Edits to a nanobody modelled against a PhnB-like protein

The target is a PhnB-like domain-containing protein from Pseudomonadota, possibly a single domain of it: MKLSFHVNFDGRCAEAFSFYEEKVGGIIGSLLAYKDSPLKGSVPIDWQGKIIHGVISIDNFELVGTDSVPEEYEQPKGFCLQLRLPSNEQVETLFDAFKEEGQVILPPQKTFWSPCYAIVNDRFGIPWKFNCVP

The starting binder is a nanobody (VHH): QVQLQESGGGLVQAGGSLRLSCVASGRISSYNRMVWFRQAPGKERKFVAAIFKTKTTYAESVKGRFTISRDNAKNTVHLQMNSLKPEDTAVYYCHSFNLDIMEAYWGKGTQVTVSS

Predicted structure:
């Protein structure tokens, strides 16, 4: 039994997965476009290349992504993807990468439970927590 | 099986109005999207309007002139078409799909002809 997470994007799922592949060592398992699915006729031409079902693995955790069509998309909220990291440097490095075109919620700082902790909404609308647990 | 039946097409003069209806039979979930497409002779089928729950989207060519609405109690979707132009002449198709199970259904279409 494995737990996974399904997240909706606003047309940037493939770009997001490439970013996670580069920055956090994600391994893209699949990217299925609308044009290659049973729903190819259900979306406008400019949505044909968007991702109806994508899978990326980050440290044995499966993240499933879908580009919701515009009338269905809602920015994901009420959760965070959390990375537990062995050093302050790794928290700071990932925070610097993820803050680009994103929204800083909490810059890297010491807390009573962590020597370095940060919160950012990335440019794809996904909320992240970077937590140093040495 | 789900069946979609369009009605309300016909001949109208430019500047006129028509109201299309699409009645769904069978097991259409409230999570299904309801969409209108149209196809002019010799052209590709093109998106017109969509509704999911309360959210609507429109092709740029029909914004401000067409209104999509949905009556979940009657399992019906409507397309109110105002200020019709000859370029709106097409067969109009009702379409329904569900992203979660990747199922889609098409109606048979209804002809709309706008004379100049």
């Amino acid at each position: 039994m494995k737990l996974s997470f399904h997240v909706n994007f606003d047309g940037r799922c493939a770009e997001a997965f490439s970013f996670y592949e580069e920055k956090v060592g994600g391994i893209i398992g699949s990217l299925l476009a609308y044009k290659d699915s049973p729903l190819k006729g259900s979306v406008p031409i400019d949505w044909q290349g968007k991702i109806i079902h994508g899978v990326i693995s980050i440290d044995n955790f499966e993240l499933v992504g879908t580009d919701s069509v515009p009338e269905e998309y809602e920015q994901p909220k009420g959760f965070c993807l959390q990375l537990r990291l062995p050093s302050n440097e790794q928290v700071e490095t990932l925070f610097d990468a993820f803050k680009e075109e994103g929204q800083v919620i909490l810059p890297p700082q010491k807390t009573f439970w962590s020597p370095c902790y940060a919160i950012v909404n990335d440019r794809f609308g996904i909320p992240w927590k970077f937590n140093c647990v040495p | 099986q789900v069946q979609l039946q369009e009605s309300g097409g016909g001949l109208v003069q430019a500047g006129g109005s028509l109201r299309l209806s699409c009645v769904a039979s069978g097991r259409i979930s409230s999570y299904n999207r309801m969409v209108w497409f149209r196809q002019a002779p010799g052209k590709e089928r093109k998106f017109v309007a969509a509704i999911f729950k309360t959210k609507t989207t429109y092709a740029e060519s029909v914004k401000g002139r067409f209104t999509i609405s949905r009556d979940n109690a009657k399992n019906t979707v409507h397309l109110q078409m105002n200020s019709l132009k000859p370029e709106d002449t097409a067969v109009y198709y009702c379409h329904s799909f569900n992203l979660d199970i990747m199922e889609a259904y098409w109606g048979k279409g209804t002809q709309v002809t706008v004379s100049s």

The site combines a hydrophobic patch (target Y34, L39 and I52), a stretch from target S42 to P44, and a segment from target V69 to the acidic E71 and E72. The binder's CDR3 covers the patch and reaches target S42, framework residues lie against target S42 and P44, and CDR1 and CDR2 face the glutamates. Numbering is sequential along each chain, without an antibody scheme.

All structures and outcomes here are computed predictions, and none comes from an experiment. Each design edits the incumbent, the best design so far, and is compared with it. Edits always refer to binder residues.

Design 1 makes the edit T57S in CDR2, where the threonine packs against target E71 and hydrogen bonds to it. The edit is expected to make little difference, and the starting design remains the incumbent. The variant has no reliable pose, so whether serine keeps the bond is unknown.

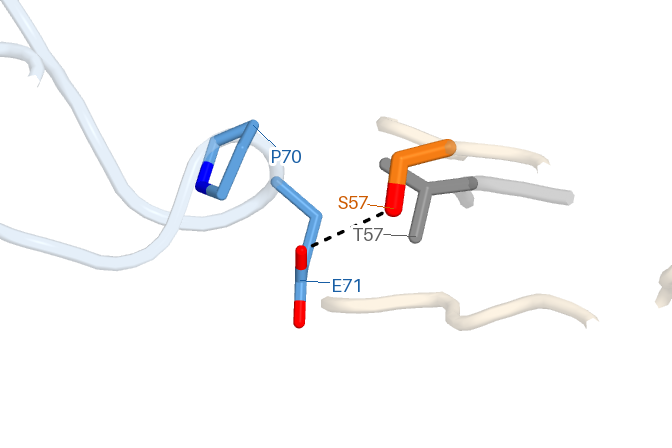
T57S near target P70 and E71, with the old side chain in gray, the new one in orange and target residues in blue. Here and below, any dashes link polar atoms that lie close in one sampled model; the discussion ignores those that don't recur across predictions.

Design 2 combines F52Y and K55N in CDR2. Binder F52 rests on target E71 and E72, while binder K55 touches target E71 and bonds to the backbone of target Y73. The pair is expected to help, and both edits carry forward. Tyrosine keeps the same ring contacts, and asparagine bonds to the backbone of target E71 instead. A short amide may hold this segment more firmly than a flexible lysine, but neither edit can be credited separately.

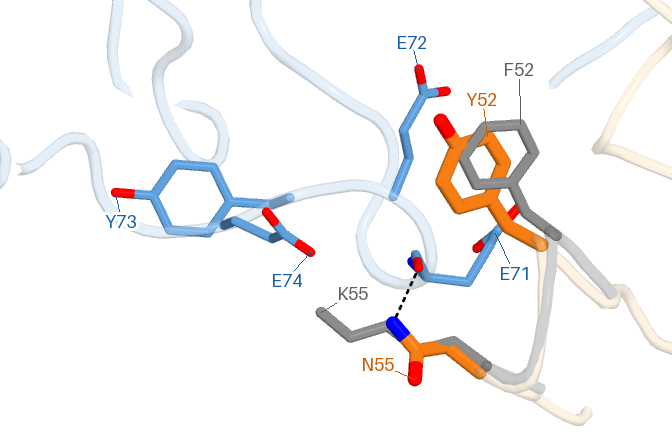
F52Y and K55N beside target E71, E72, Y73 and E74.

Design 3 introduces F97V in CDR3, replacing a ring that contacts target L39, S42 and V69. This is expected to help greatly and becomes the incumbent. Valine still meets target L39 and S42. Binder R33 gains a hydrogen bond to the target S42 backbone but loses a salt bridge to target E72. Binder M102 reaches target L39, and binder L99 leaves target Y34 and I52. The smaller side chain probably lets the binder settle closer around target S42.

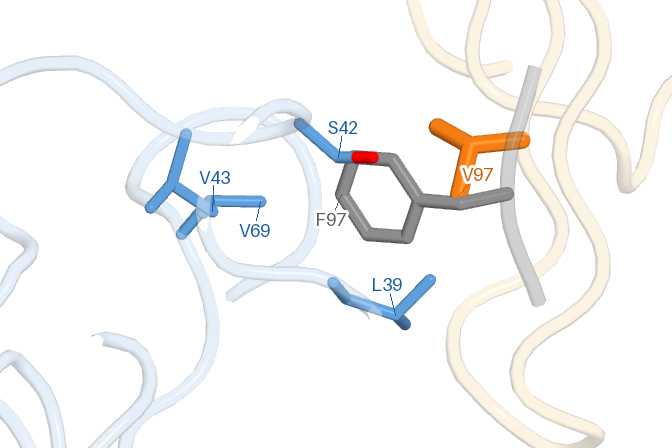
F97V with target L39, S42, V43 and V69.

Design 4 applies T57S to this incumbent, whose threonine touches target P70 and E71 and bonds to the latter. The expected effect is neutral, and threonine stays. Serine preserves the hydrogen bond but loses the packing, which suggests that the threonine methyl contributes little.

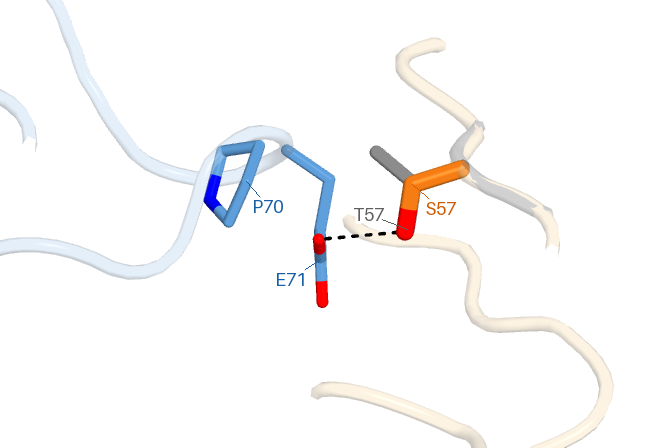
T57S next to target P70 and E71.

Design 5 pairs Y52K with T57R. The tyrosine lies against target E71 and E72, and the threonine contacts target P70 and bonds to target E71. Together the edits are expected to hurt badly, and neither is kept. Lysine forms a salt bridge with target E72 but leaves target E71, while arginine retains the packing without the hydrogen bond. Added positive charge apparently does not repay these losses, although each edit's share is unresolved.

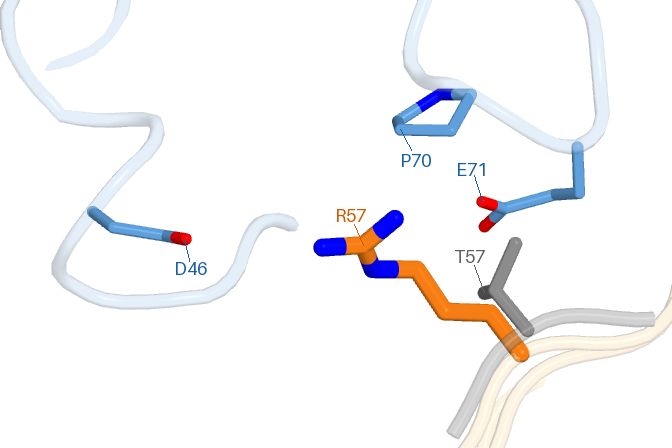
T57R, one of the two edits, with target D46, P70 and E71.

Design 6 makes the edit R33S in CDR1. The arginine packs against target V69, E71 and E72, forms a salt bridge with target E71, and bonds to the target S42 backbone. Its replacement is expected to hurt severely, so the incumbent stands. No dependable pose emerges, but serine is uncharged and presumably too short to link these parts of the site.

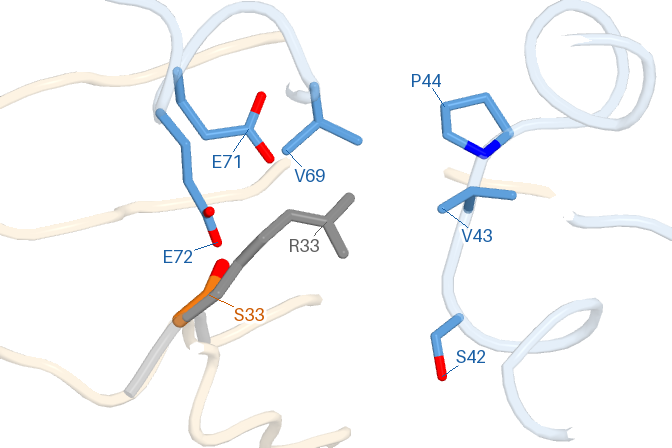
R33S overlaid on the earlier pose, among target S42, V43, P44, V69, E71 and E72.

Design 7 joins T57S to M102Y in CDR3. The threonine contacts target P70 and bonds to target E71, and the methionine lies on target L39 and I52. The combination is expected neither to help nor to hurt and is set aside. Serine here touches target E71 without a hydrogen bond, and tyrosine covers the same residues as methionine. Both positions appear to have some latitude.

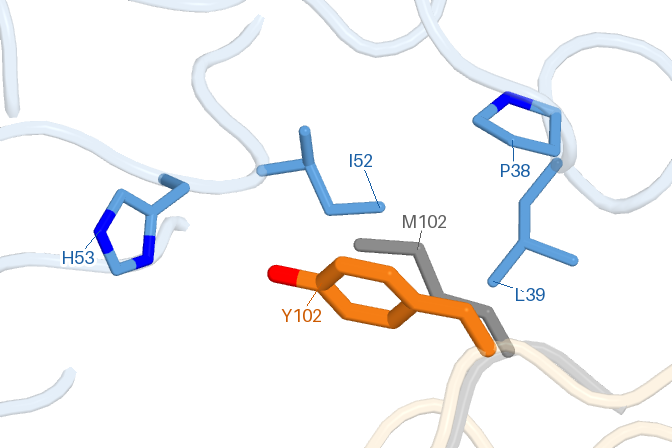
M102Y, one of the two edits, with target P38, L39, I52 and H53.

Design 8 introduces N55Y, replacing the asparagine that touches target E71 and bonds to its backbone. The edit is expected to hurt considerably and is dropped. The variant cannot be placed with confidence, so the cause is uncertain. A bulky ring may be unable to reproduce the amide's close approach to the backbone.

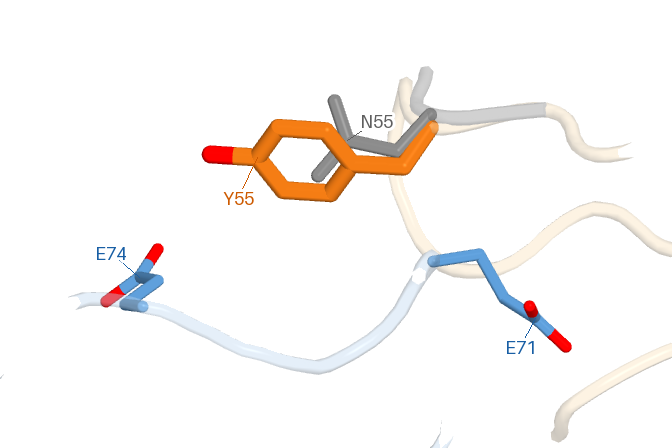
N55Y superimposed on the earlier pose, near target E71 and E74.

Design 9 exchanges the ring on target E71 and E72 through Y52H. No appreciable change is expected, and the incumbent keeps tyrosine. Histidine packs against both glutamates too, suggesting that a flat ring matters more here than the tyrosine hydroxyl.

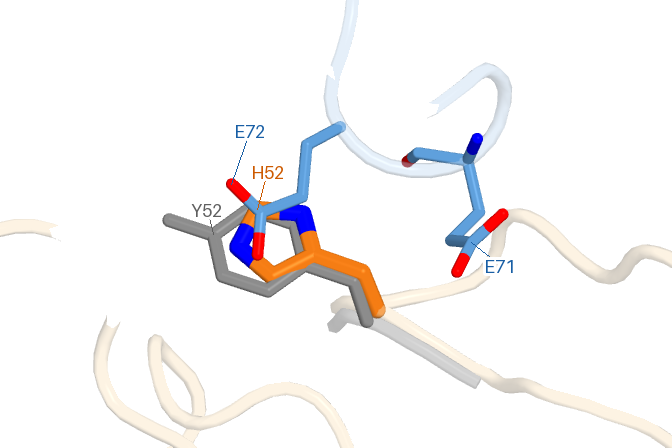
Y52H against target E71 and E72.

Design 10 applies R33K to the arginine that spans the target S42 backbone and target V69, E71 and E72. Lysine is expected to hurt heavily and is not adopted. Its contacts are unknown because the pose is unreliable. Since lysine and serine both fare poorly, charge alone seems insufficient. The position probably needs arginine's broad guanidinium group, which can donate hydrogen bonds in several directions.

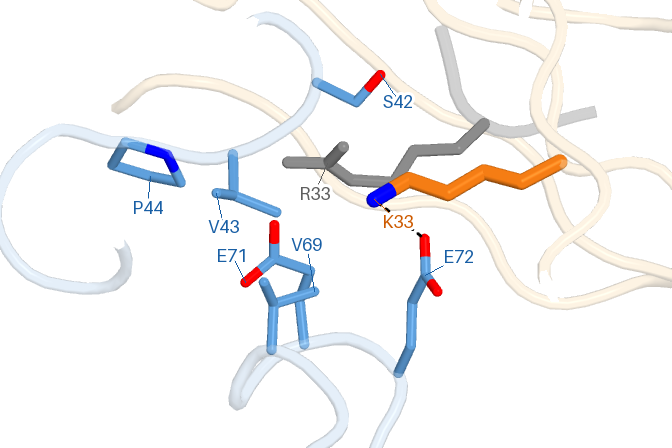
R33K with target S42, V43, P44, V69, E71 and E72.

Design 11 makes the edit M102F, where methionine contacts target L39 and I52. The expected result is about level with the incumbent, which stays. Phenylalanine meets the same residues, as tyrosine does. This patch seems to accept large, mostly nonpolar side chains without a strong shape preference.

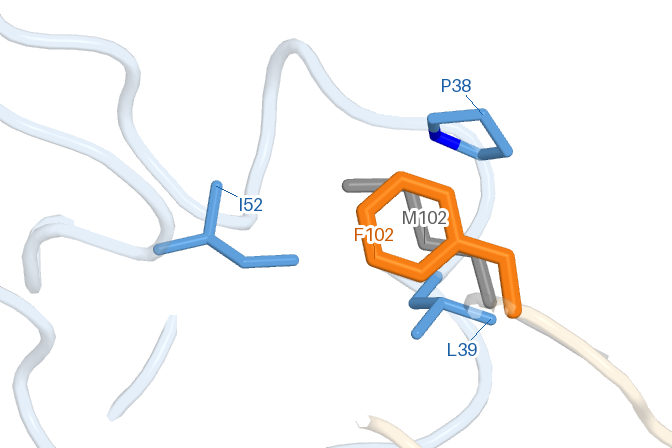
M102F beside target P38, L39 and I52.

Design 12 introduces L99E in CDR3, where the leucine now touches only target L39. The edit is expected to help, giving a new incumbent. Glutamate keeps that contact, packs against target Y34 and hydrogen bonds to it, while binder R33 regains its salt bridge to target E72. These gains may contribute, although the new carboxylate also sits near the like charge of target E72.

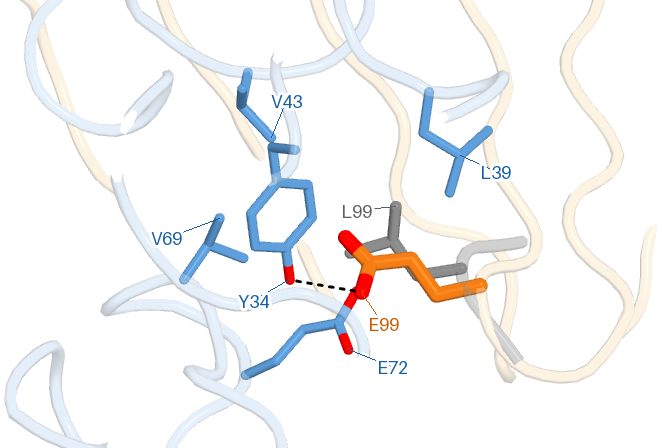
L99E among target Y34, L39, V43, V69 and E72.

Design 13 combines R33K and Y52R. Both original residues contact target E71 and E72, and the arginine also touches target V69 and bonds to the target S42 backbone. These edits are expected to hurt sharply and are discarded. Each new residue forms a salt bridge with target E72, but the pose shifts. Binder M102 gains target L32 and H53, and binder W106 gains target G41, while binder F47 loses target P44, binder A50 loses target E71, and binder N55 loses its backbone bond. The new charge pairs seem a poor substitute for the original fit around target E71.

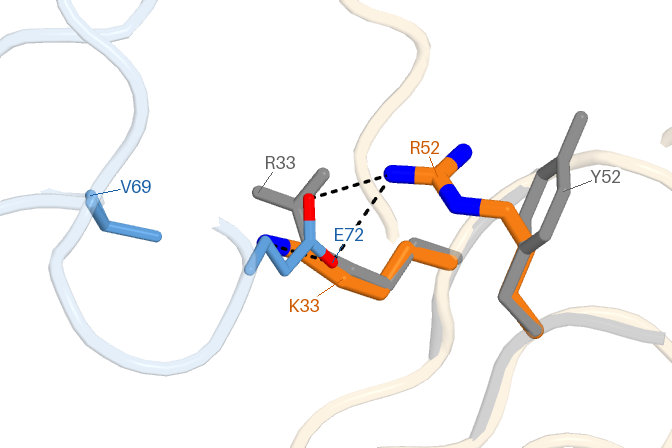
R33K and Y52R near target V69 and E72, with the old binder laid onto the new pose.

Design 14 enlarges the side chain on target L39 and S42 through V97I. The edit is expected to hurt, so valine remains. Isoleucine touches the same residues, and the contacts alone do not explain the decline. Valine's advantage over both isoleucine and phenylalanine suggests that space here is tight.

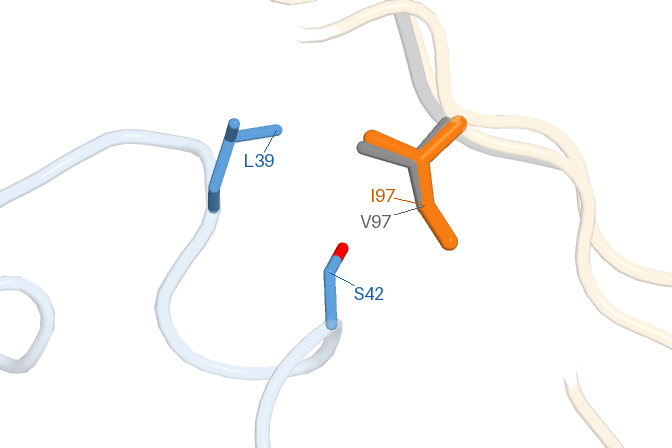
V97I against target L39 and S42.

Design 15 applies Y52R alone, replacing the ring on target E71 and E72. This is expected to hurt a great deal, and the incumbent is unchanged. Arginine only grazes target E72, and the binder shifts. Binder F47 meets target E71 and binder M102 meets target L32, but binder R33 loses target V69, its packing on target E71 and its bond to target S42. The ring may therefore help hold the pose on which binder R33 depends.

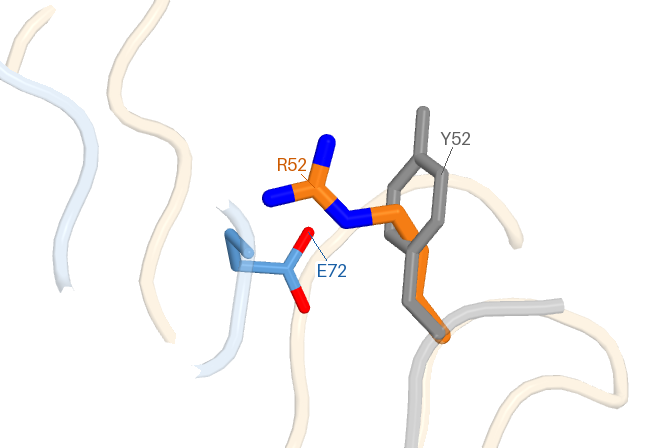
Y52R near target E72, with the old binder laid onto the new pose.

Design 16 introduces E99I. The glutamate bonds to target Y34, packs on target Y34 and L39, and lies close to target E72. The edit is expected to leave matters much as they are, and glutamate is retained. Isoleucine contacts target I52 instead. The hydrogen bond is thus apparently dispensable, perhaps offset by new packing and relief of charge repulsion.

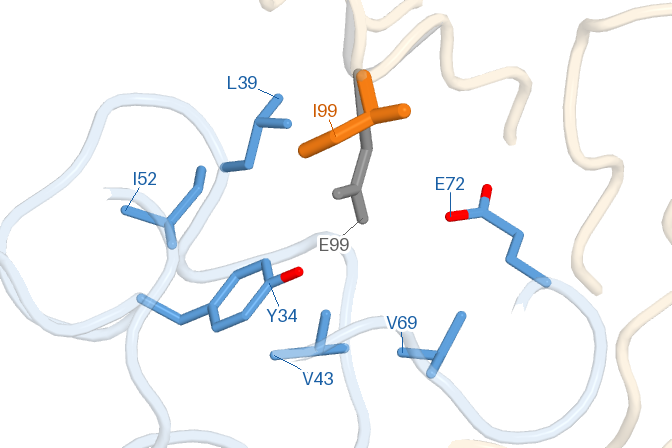
E99I with target Y34, L39, V43, I52, V69 and E72.

The best overall is design 12, which carries F52Y, K55N, F97V and L99E. It is predicted to be far better than the starting design and has a confidently modelled interface: QVQLQESGGGLVQAGGSLRLSCVASGRISSYNRMVWFRQAPGKERKFVAAIYKTNTTYAESVKGRFTISRDNAKNTVHLQMNSLKPEDTAVYYCHSVNEDIMEAYWGKGTQVTVSS

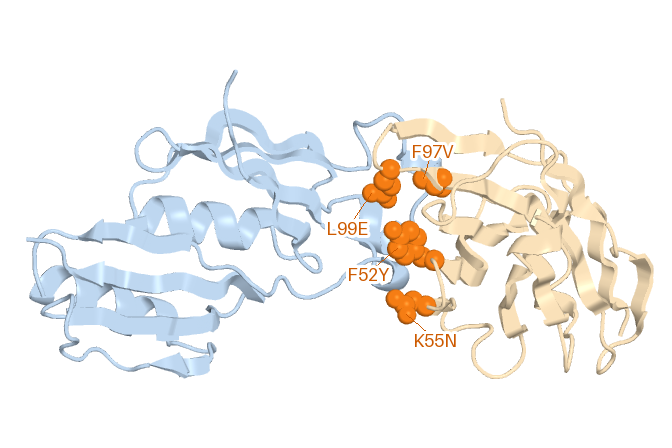
The final complex, with the target in pale blue, the binder in pale orange and side chains that differ from the start as orange spheres.

For this target, the predictions favor a binder anchored by arginine at position 33, linking the target S42 backbone to target E71 and E72. Around the glutamates they favor a ring at binder position 52, with tyrosine and histidine comparable, and asparagine over tyrosine at 55. Threonine or serine suits binder position 57. Against target L39 and S42, binder position 97 does best with the compact valine. Binder position 99 accepts glutamate or isoleucine, and 102 accepts methionine, phenylalanine or tyrosine. Binder F37, F47, A50 and H95 also make contacts, but their preferences are untested.

The predictions argue against serine or lysine at binder position 33, a large ring at 55, extra bulk at 97, and a long positive side chain in place of the ring at 52. Although the site is partly acidic, they favor close fit and well-placed hydrogen bonds over added positive charge.